The starting design is an 81-residue helical minibinder that sits against a helical face of its target, the DNA recombination and repair protein Rad51-like C-terminal domain-containing protein from a Desulfurococcaceae archaeon.

Target sequence: MWVLEELVGKVTLIYGVAGSGKTNLCFWTLSRGPGTGLYISTEGPVPLDLLPRYGLVWGDRLFVKEVFSVEDLTVELLEMYVNSSLSKFRGICIDSVNAHYRYEAIWRADAGRLLNTALAILSQVASSRGSYVILTAQVREEEGEEVPSGYEILEFWSDTVVKITKSGSKRIIEWLKPSSLKGRKAVFTISSRGLEFEL

Starting binder: MSEFYEELREIIKEKVPDNEELEEFLLNVIDQIEDEEGLEDRKYDIAKKFFEFIEENGIYDKPLEEQKEVLFTILELSEEL

Backbone model:
Amino acid sequence: MWVLEELVGKVTLIYGVAGSGKTNLCFWTLSRGPGTGLYISTEGPVPLDLLPRYGLVWGDRLFVKEVFSVEDLTVELLEMYVNSSLSKFRGICIDSVNAHYRYEAIWRADAGRLLNTALAILSQVASSRGSYVILTAQVREEEGEEVPSGYEILEFWSDTVVKITKSGSKRIIEWLKPSSLKGRKAVFTISSRGLEFEL
Amino acid sequence: MSEFYEELREIIKEKVPDNEELEEFLLNVIDQIEDEEGLEDRKYDIAKKFFEFIEENGIYDKPLEEQKEVLFTILELSEEL
């Protein structure tokens, strides 16, 4: 069961292939979480057309940002942290947290440092201020990947790790971390009405 | 010299686990920041200096658990700015 109370105060990594439902799960969670949410898009324009499916309105319960590099993500998070605006968000989603890292790690020696710094900021806000933080990461199975780019770093900073796989029209969430939850599963589907969990 | 930087030094001594090497390193960072002009009450600029100094001193080359201890300490200091 995907339970909001278990997300509070924690960093949760969601990984899966493209089309597995990671973005929909972010919005489903933000729509049901308390307080104001922050959604950071790393792979282009914020998918504003999805917000109505979840009853989310930009500028009301949800604030959105677009970032364009690992450095941009880290700088934005540090600025918000230092001026105390980051801890005002009860829910924070970074979708996808490793998009820029995947390409920048090939040519930029400090990409790992920047990602670590961004994740430390998010982890501190979750643990010390009680925000829930969701990180998404894509796995490219067609390229032979079993885990997302940067997984060692991502897994270290995450209190909870889940993998989403597809099974026909269904999506299966499987808990991989912490060990007390390992093997737990939840099932959902996505339709024009949004994400629905099976009971 | 100033009461502000002295307060930061006290926080470092309180928050660093029994790690004399890390404590001494962070106190030296405060000394260097205090000597720089133009960093007055610019919280973001001071926070950037913390991260620049830990990078220059190889902290990101250490095991992740040690990195976490340092990074969380720096973030706590940045909140007190």
């Amino acid at each position: 069961m995907w339970v909001l109370e278990e997300l509070v105060g924690k960093v949760t990594l969601i990984y899966g292939v493209a089309g597995s439902g990671k973005t929909n799960l972010c919005f489903w969670t933000l729509s049901r979480g308390p307080g104001t949410g922050l959604y950071i898009s790393t792979e282009g324009p914020v998918p504003l057309d999805l917000l109505p499916r979840y009853g989310l309105v930009w500028g009301d319960r949800l604030f959105v940002k677009e970032v364009f590099s690992v450095e941009d993500l880290t700088v934005e998070l540090l600025e918000m942290y230092v001026n105390s605006s980051l801890s005002k968000f009860r829910g924070i989603c970074i979708d996808s947290v490793n998009a820029h890292y995947r390409y920048e790690a090939i040519w930029r020696a400090d990409a790992g440092r920047l990602l670590n710094t961004a994740l430390a900021i998010l982890s501190q806000v979750a643990s010390s201020r009680g925000s829930y933080v969701i990180l998404t990461a894509q796995v490219r199975e067609e390229e032979g990947e079993e885990v997302p780019s940067g997984y060692e770093i991502l897994e270290f900073w995450s209190d909870t790790v889940v993998k989403i796989t597809k099974s026909g029209s269904k999506r299966i969430i499987e808990w991989l971390k912490p060990s007390s939850l390992k093997g737990r599963k939840a099932v959902f589907t996505i339709s024009s009405r949004g994400l629905e969990f099976e009971l | 010299m100033s009461e502000f930087y002295e307060e930061l030094r006290e926080i470092i001594k309180e928050k660093v686990p029994d790690n004399e090497e890390l404590e001494e390193f962070l106190l030296n960072v405060i000394d260097q920041i205090e000597d720089e002009e133009g960093l007055e009450d610019r919280k973001y600029d001071i926070a950037k200096k913390f991260f620049e100094f830990i990078e220059e001193n190889g902290i990101y080359d250490k095991p992740l658990e040690e990195q976490k201890e340092v990074l969380f300490t720096i973030l706590e200091l940045s909140e007190e700015l």

Binder helix 3 lies against target L78, E79, V82, R113 and T117, and Y60 in the following loop also reaches R113 and T117. Helix 4 runs from target F156 and W157, across A120 and Q124, to Y81 and R129. All structures and outcomes here come from prediction, with no measured affinities behind them. Each mutant is compared with the parent sequence, meaning the best design up to that point.

## Mutant 1: L75A

Binder L75, in helix 4, packs against target Y81, A120, I121 and Q124 and makes a backbone hydrogen bond to Y81. L75A is worth a look, because it is predicted to impair binding severely. The mutant has no reliable bound arrangement. Alanine probably leaves a hole where leucine fills a largely hydrophobic patch.

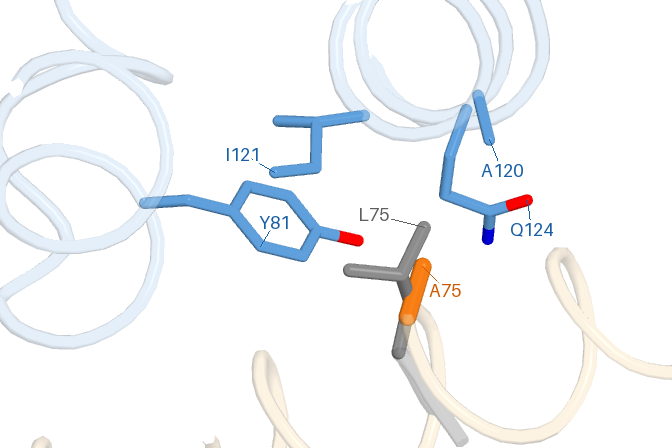
L75A beside target Y81, A120, I121 and Q124, with the old side chain gray, the new one orange and target residues blue. Throughout, dashed lines are the polar contacts of just the one model drawn; only those that persist from model to model count as bonds in the text.

## Mutant 2: E55D

Binder E55, in helix 3, forms a salt bridge with target R113 but also lies near the negative charge of target D110. Introduced into the binder, E55D gives an improved predicted affinity. D55 keeps the bridge and the packing against R113 and is no longer close to D110, so the shorter acid seems to retain the attraction while easing the repulsion. E55D joins the parent sequence.

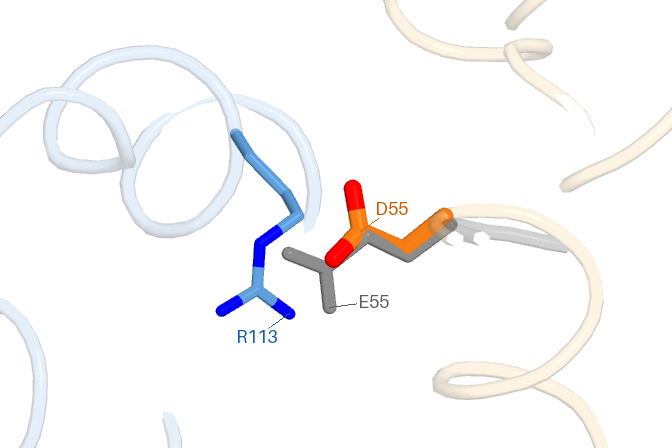
E55D with target R113.

## Mutant 3: E76D

Binder E76, in helix 4, only grazes target Y81 and Q124. In terms of predicted binding, E76D makes the binder inferior to the parent sequence. D76 does gain a hydrogen bond to Q124, so the contacts don't explain the loss. Aspartate's lower helix propensity may contribute. The substitution is dropped.

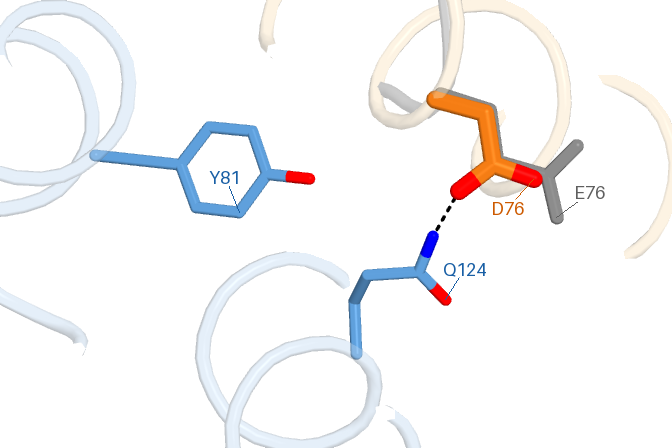
E76D with target Y81 and Q124.

## Mutant 4: K43A, E65L, E76A

In the parent, binder K43 in helix 3 rests on target V82, E65 in helix 4 lies against target F156, and E76 skims target Y81 and Q124. Together, K43A, E65L and E76A make predicted binding much weaker. The complex cannot be modelled with confidence, which leaves no new contacts to read and no way to single out one substitution.

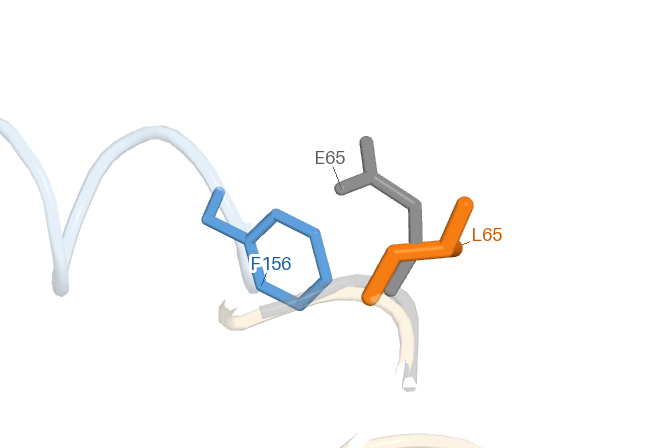
E65L with target F156.

## Mutant 5: D55L, F72H, E79P

Binder D55 pairs with target R113, and F72 in helix 4 packs against target A120, S123, Q124 and W157. Binder E79 meets target Y81 through packing and a hydrogen bond, and forms a salt bridge with R129. The combination of D55L, F72H and E79P is predicted to impair binding badly.

No dependable binding mode emerges. Each change is a plausible cause: leucine cannot form a salt bridge, histidine is more polar than phenylalanine, and proline both removes a charge and disrupts helices.

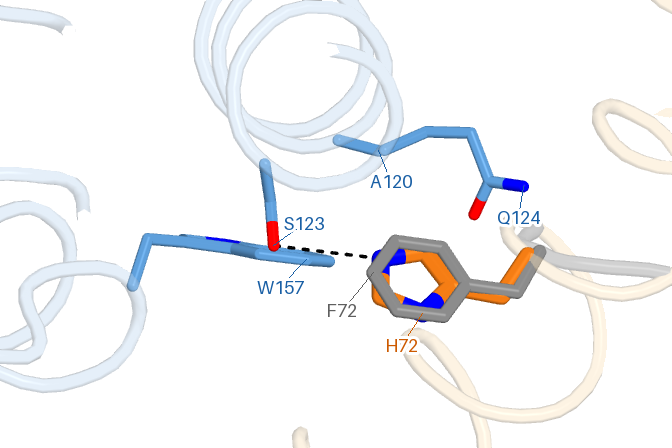
F72H with target A120, S123, Q124 and W157.

## Mutant 6: R42K

Binder R42 sits in the loop before helix 3 and has no lasting contact with the target. With R42K, the predicted affinity is essentially conserved. K42 also stays clear of the target, as fits a conservative swap outside the interface. Binder E79 loses its hydrogen bond to target Y81 at no evident cost. The parent keeps R42.

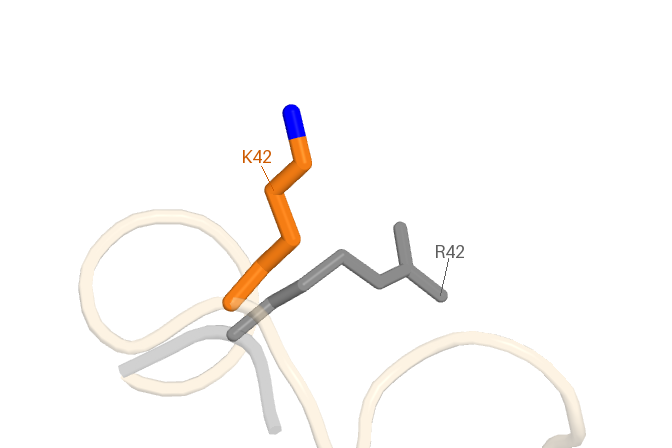
R42K, with no target residue near enough to draw.

## Mutant 7: K43Y, E79Y

Binder K43 touches target V82, while binder E79 engages target Y81 and R129. For target binding, K43Y with E79Y is expected to leave the binder far inferior to the parent sequence.

Y43 makes no stable contact. Y79 lies against Y81 and R129, but without the hydrogen bond or salt bridge. Since mutant 6 tolerates losing that hydrogen bond, the missing charge pair is the more suspicious loss, although K43Y could contribute too.

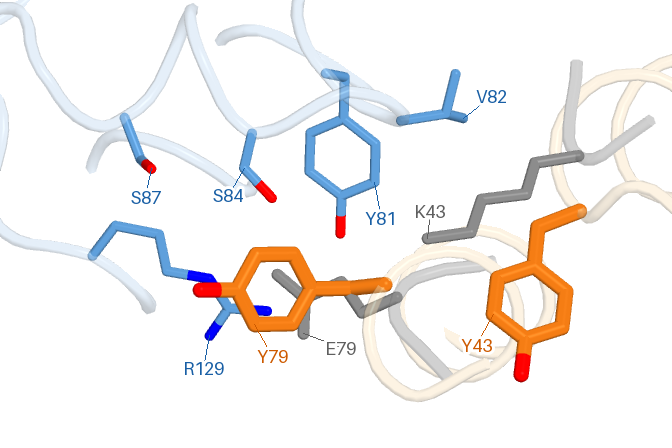
E79Y and K43Y with target Y81, V82, S84, S87 and R129.

## Mutant 8: F4V, E76D, S78I

Binder F4, in helix 1, is outside the interface. In helix 4, E76 brushes target Y81 and Q124, and S78 only just reaches Y81. F4V, E76D and S78I together make predicted binding stronger, and all three are carried forward.

I78 packs against target Y81 and V82, D76 hydrogen-bonds to Q124, and V4 remains off the target. Elsewhere, binder A47 settles against target L78, binder K43 leaves V82, and binder E79 gives up its hydrogen bond to Y81. Because E76D alone is unfavorable, the extra hydrophobic packing from isoleucine is an attractive explanation, but no mutant separates it from F4V or from a joint effect.

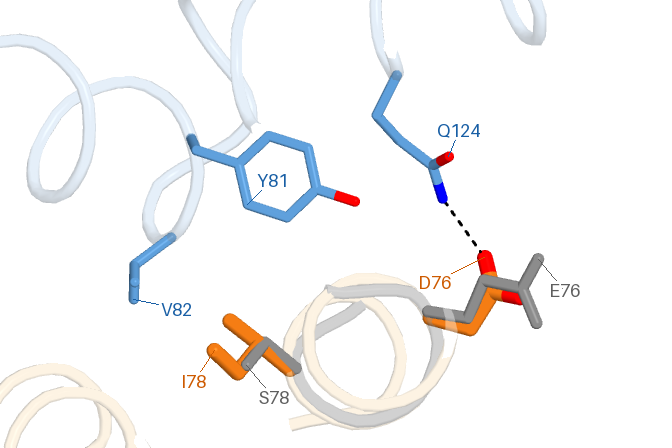
S78I and E76D with target Y81, V82 and Q124.

## Mutant 9: T73G

Binder T73 lies in helix 4 without consistently touching the target. T73G is worth a look, because it impairs binding in the prediction. G73 makes no contact either, and binder K43 even returns to target V82. The likely cost is internal: glycine favors helices poorly and may loosen the segment that presents F72 and L75. T73 stays.

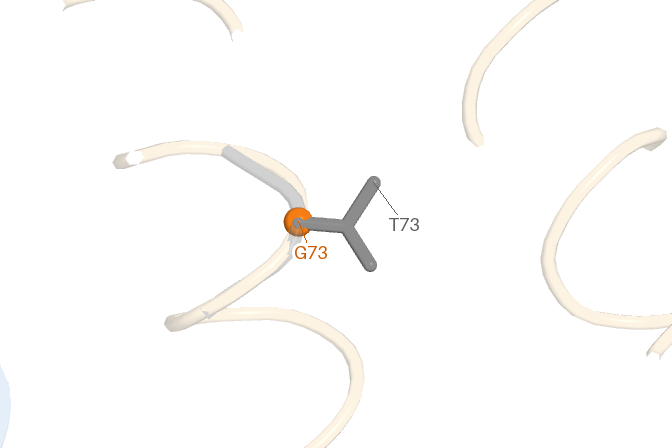
T73G, with no target residue within drawing range.

## Mutant 10: F25L, D35K

Binder F25 and D35 both belong to helix 2, and neither holds a contact with the target. Introduced together, F25L and D35K give an improved computed affinity, and both enter the parent sequence.

L25 and K35 are also outside the interface, so contacts offer no explanation. Altered packing within the binder or its less negative charge might matter, but neither substitution can be credited individually.

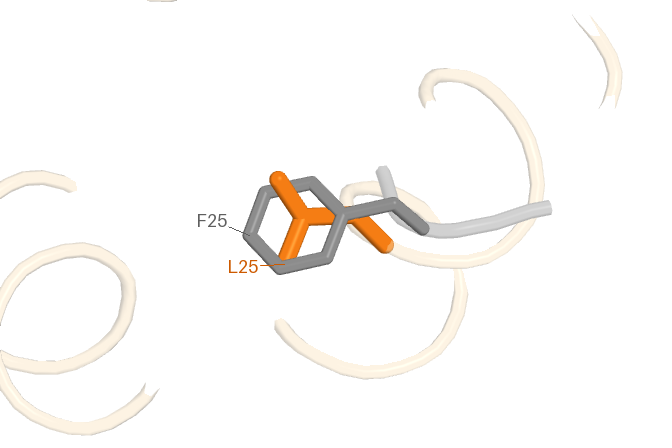
F25L, with no target residue close enough to show.

## Mutant 11: R42K, T73G

Neither binder R42 in the loop nor T73 in helix 4 engages the target. In terms of modelled binding, R42K with T73G makes the binder inferior to the parent sequence. The replacements add no contacts. Given that R42K is neutral on an earlier parent while T73G is unfavorable, the glycine is the likelier cause.

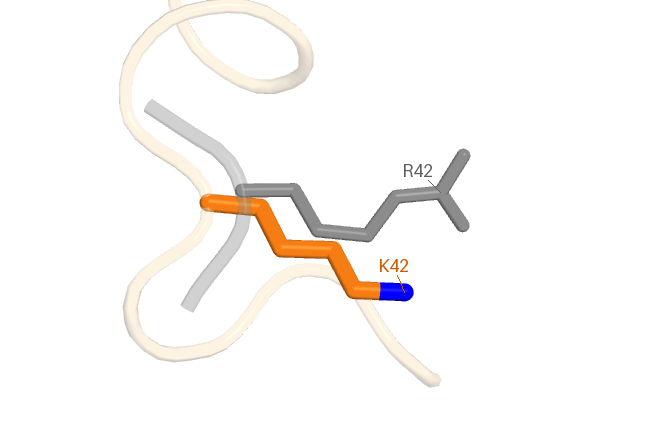
R42K, with no target residue nearby to draw.

## Mutant 12: T73G

Here binder T73, still without a target contact, is changed alone in the parent carrying L25 and K35. T73G makes predicted binding weaker. G73 again stays off the target. The repeat shows that the penalty does not need R42K, and it supports the idea that helix 4 benefits from a less flexible backbone.

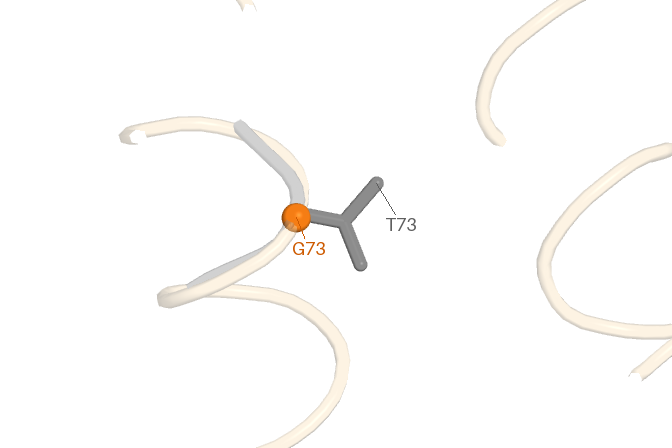
T73G, shown without target residues because none is close enough.

## Mutant 13: L64P, K68R

Near the start of helix 4, binder L64 packs against target F156, and K68 lies along target F156 and W157. The pair L64P and K68R is predicted to impair binding.

P64 and R68 keep the same partners, so no vanished contact accounts for this. Proline may cover F156 less well, or arginine may fit the aromatic surface less neatly than lysine. Neither is kept.

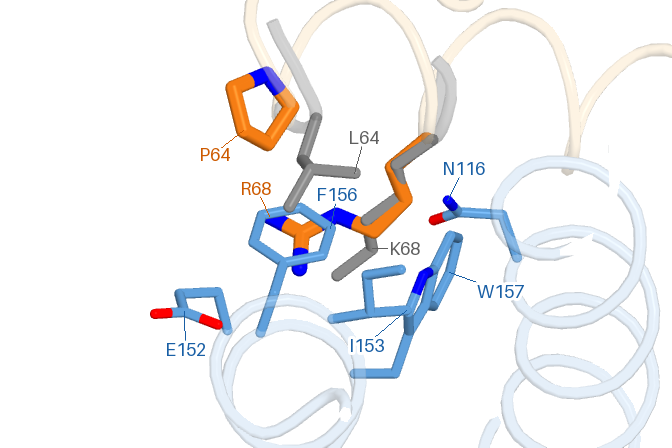
K68R and L64P with target N116, E152, I153, F156 and W157.

## Mutant 14: F51N, I78V

Binder F51, in helix 3, covers target L78 and T117, while binder I78 covers target Y81 and V82. Introduced together, F51N and I78V give a severely compromised predicted affinity.

N51 hydrogen-bonds to T117 but loses target L78, and V78 keeps V82 but no longer reaches Y81. Both changes remove hydrophobic packing, for which the new hydrogen bond appears to be poor compensation.

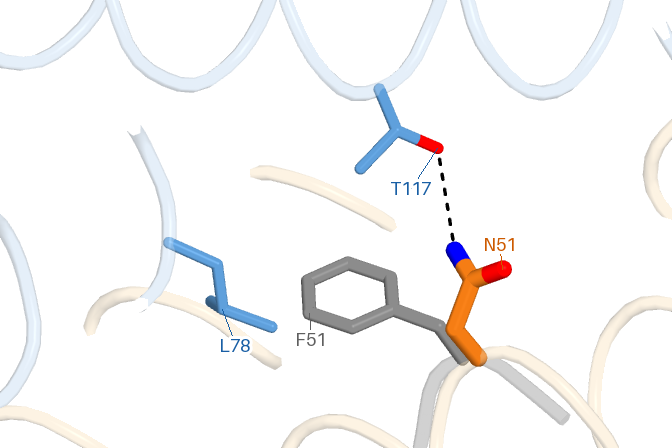
F51N with target L78 and T117.

## Mutant 15: A47Q, F51L, D76A

In helix 3, binder A47 and F51 both contact target L78, with F51 also on T117. Binder D76 hydrogen-bonds to target Q124. For binding the target, A47Q, F51L and D76A are expected to make the binder far inferior to the parent sequence.

Q47 merely grazes V82, L51 keeps target L78 but loses T117, and A76 only skims Y81 and Q124. Binder Y44 also comes off target L78. A larger residue at 47 and a smaller one at 51 may spoil the fit of helix 3, though the lost hydrogen bond could matter as well.

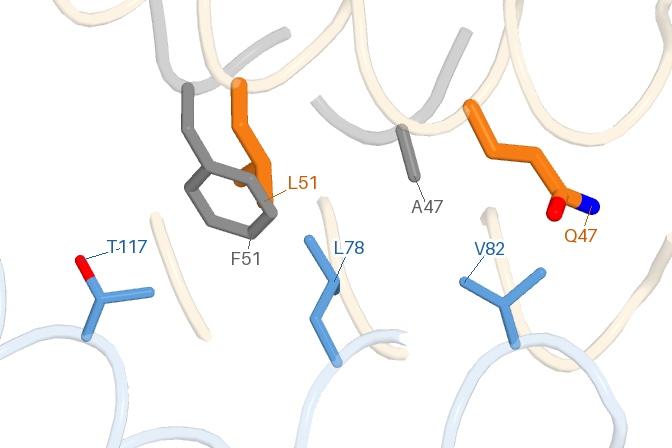
F51L and A47Q with target L78, V82 and T117.

## Mutant 16: F51N, D76I, E79Q

Binder F51 packs against target L78 and T117, D76 hydrogen-bonds to target Q124, and binder E79 pairs with target R129. F51N, D76I and E79Q together make predicted binding much weaker.

N51 only brushes R113, I76 hardly reaches Y81 and Q124, and neutral Q79 lies on Y81 with no salt bridge. Binder Q67 gains a hydrogen bond to target N116, but packing is lost between binder Y44 and target E79, binder D55 and target R113, and binder L71 and target W157. Removing hydrophobic and polar anchors at once probably shifts the whole binder.

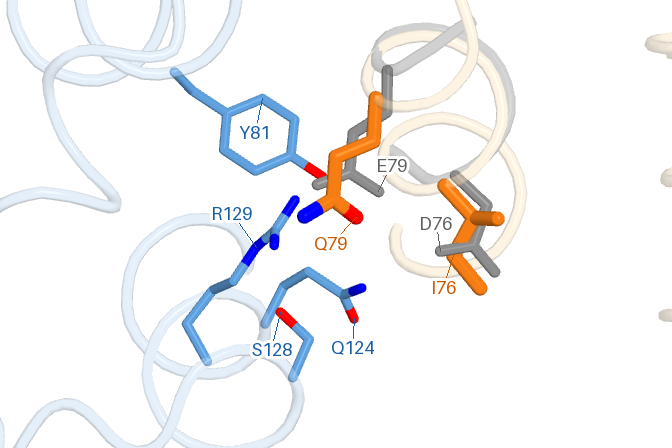
E79Q and D76I with target Y81, Q124, S128 and R129.

## The resulting design

The best design overall is mutant 10, which carries F4V, F25L, D35K, E55D, E76D and S78I. It is predicted to bind far better than the starting design, with a confidently modelled interface.

Final binder: MSEVYEELREIIKEKVPDNEELEELLLNVIDQIEKEEGLEDRKYDIAKKFFEFIDENGIYDKPLEEQKEVLFTILDLIEEL

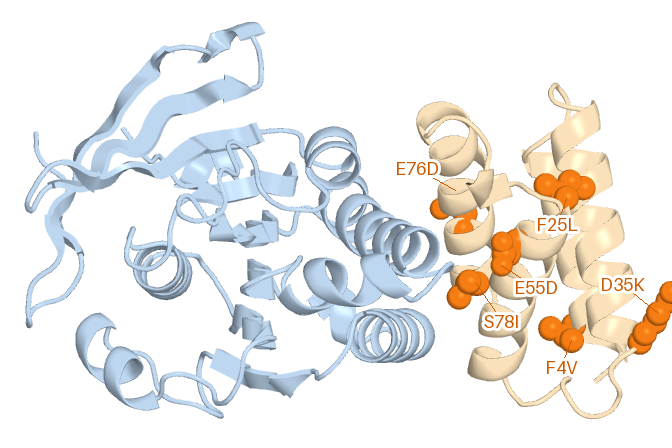
The final complex, with the target pale blue, the binder pale orange and side chains that differ from the start as orange spheres.

## What this target wants

The predictions favor a hydrophobic center built from binder helices 3 and 4. The clearest case is binder L75, filling the patch formed by target Y81, A120, I121 and Q124. Binder L71 and F72 extend this toward target W157, with L64, E65 and K68 against the aromatic surface around target F156. Binder I78 covers target Y81 and V82, while Y44, a small A47 and an aromatic F51 gather around target L78. Every mutant replacing F51 fares much worse, though always with other changes present.

At the edges, the predictions favor acids facing the target's arginines: a short aspartate at binder 55 for R113, clear of target D110, and glutamate at binder 79 for R129, the latter supported only by combined substitutions. Binder Y60 hydrogen-bonds to target T117 and D76 to target Q124, although D76 is no benefit on its own.

The changes they disfavor are shrinking binder L75 and putting glycine at 73. Less certainly, they also argue against prolines in helix 4, neutralizing either salt bridge, and trading hydrophobic packing for a new hydrogen bond.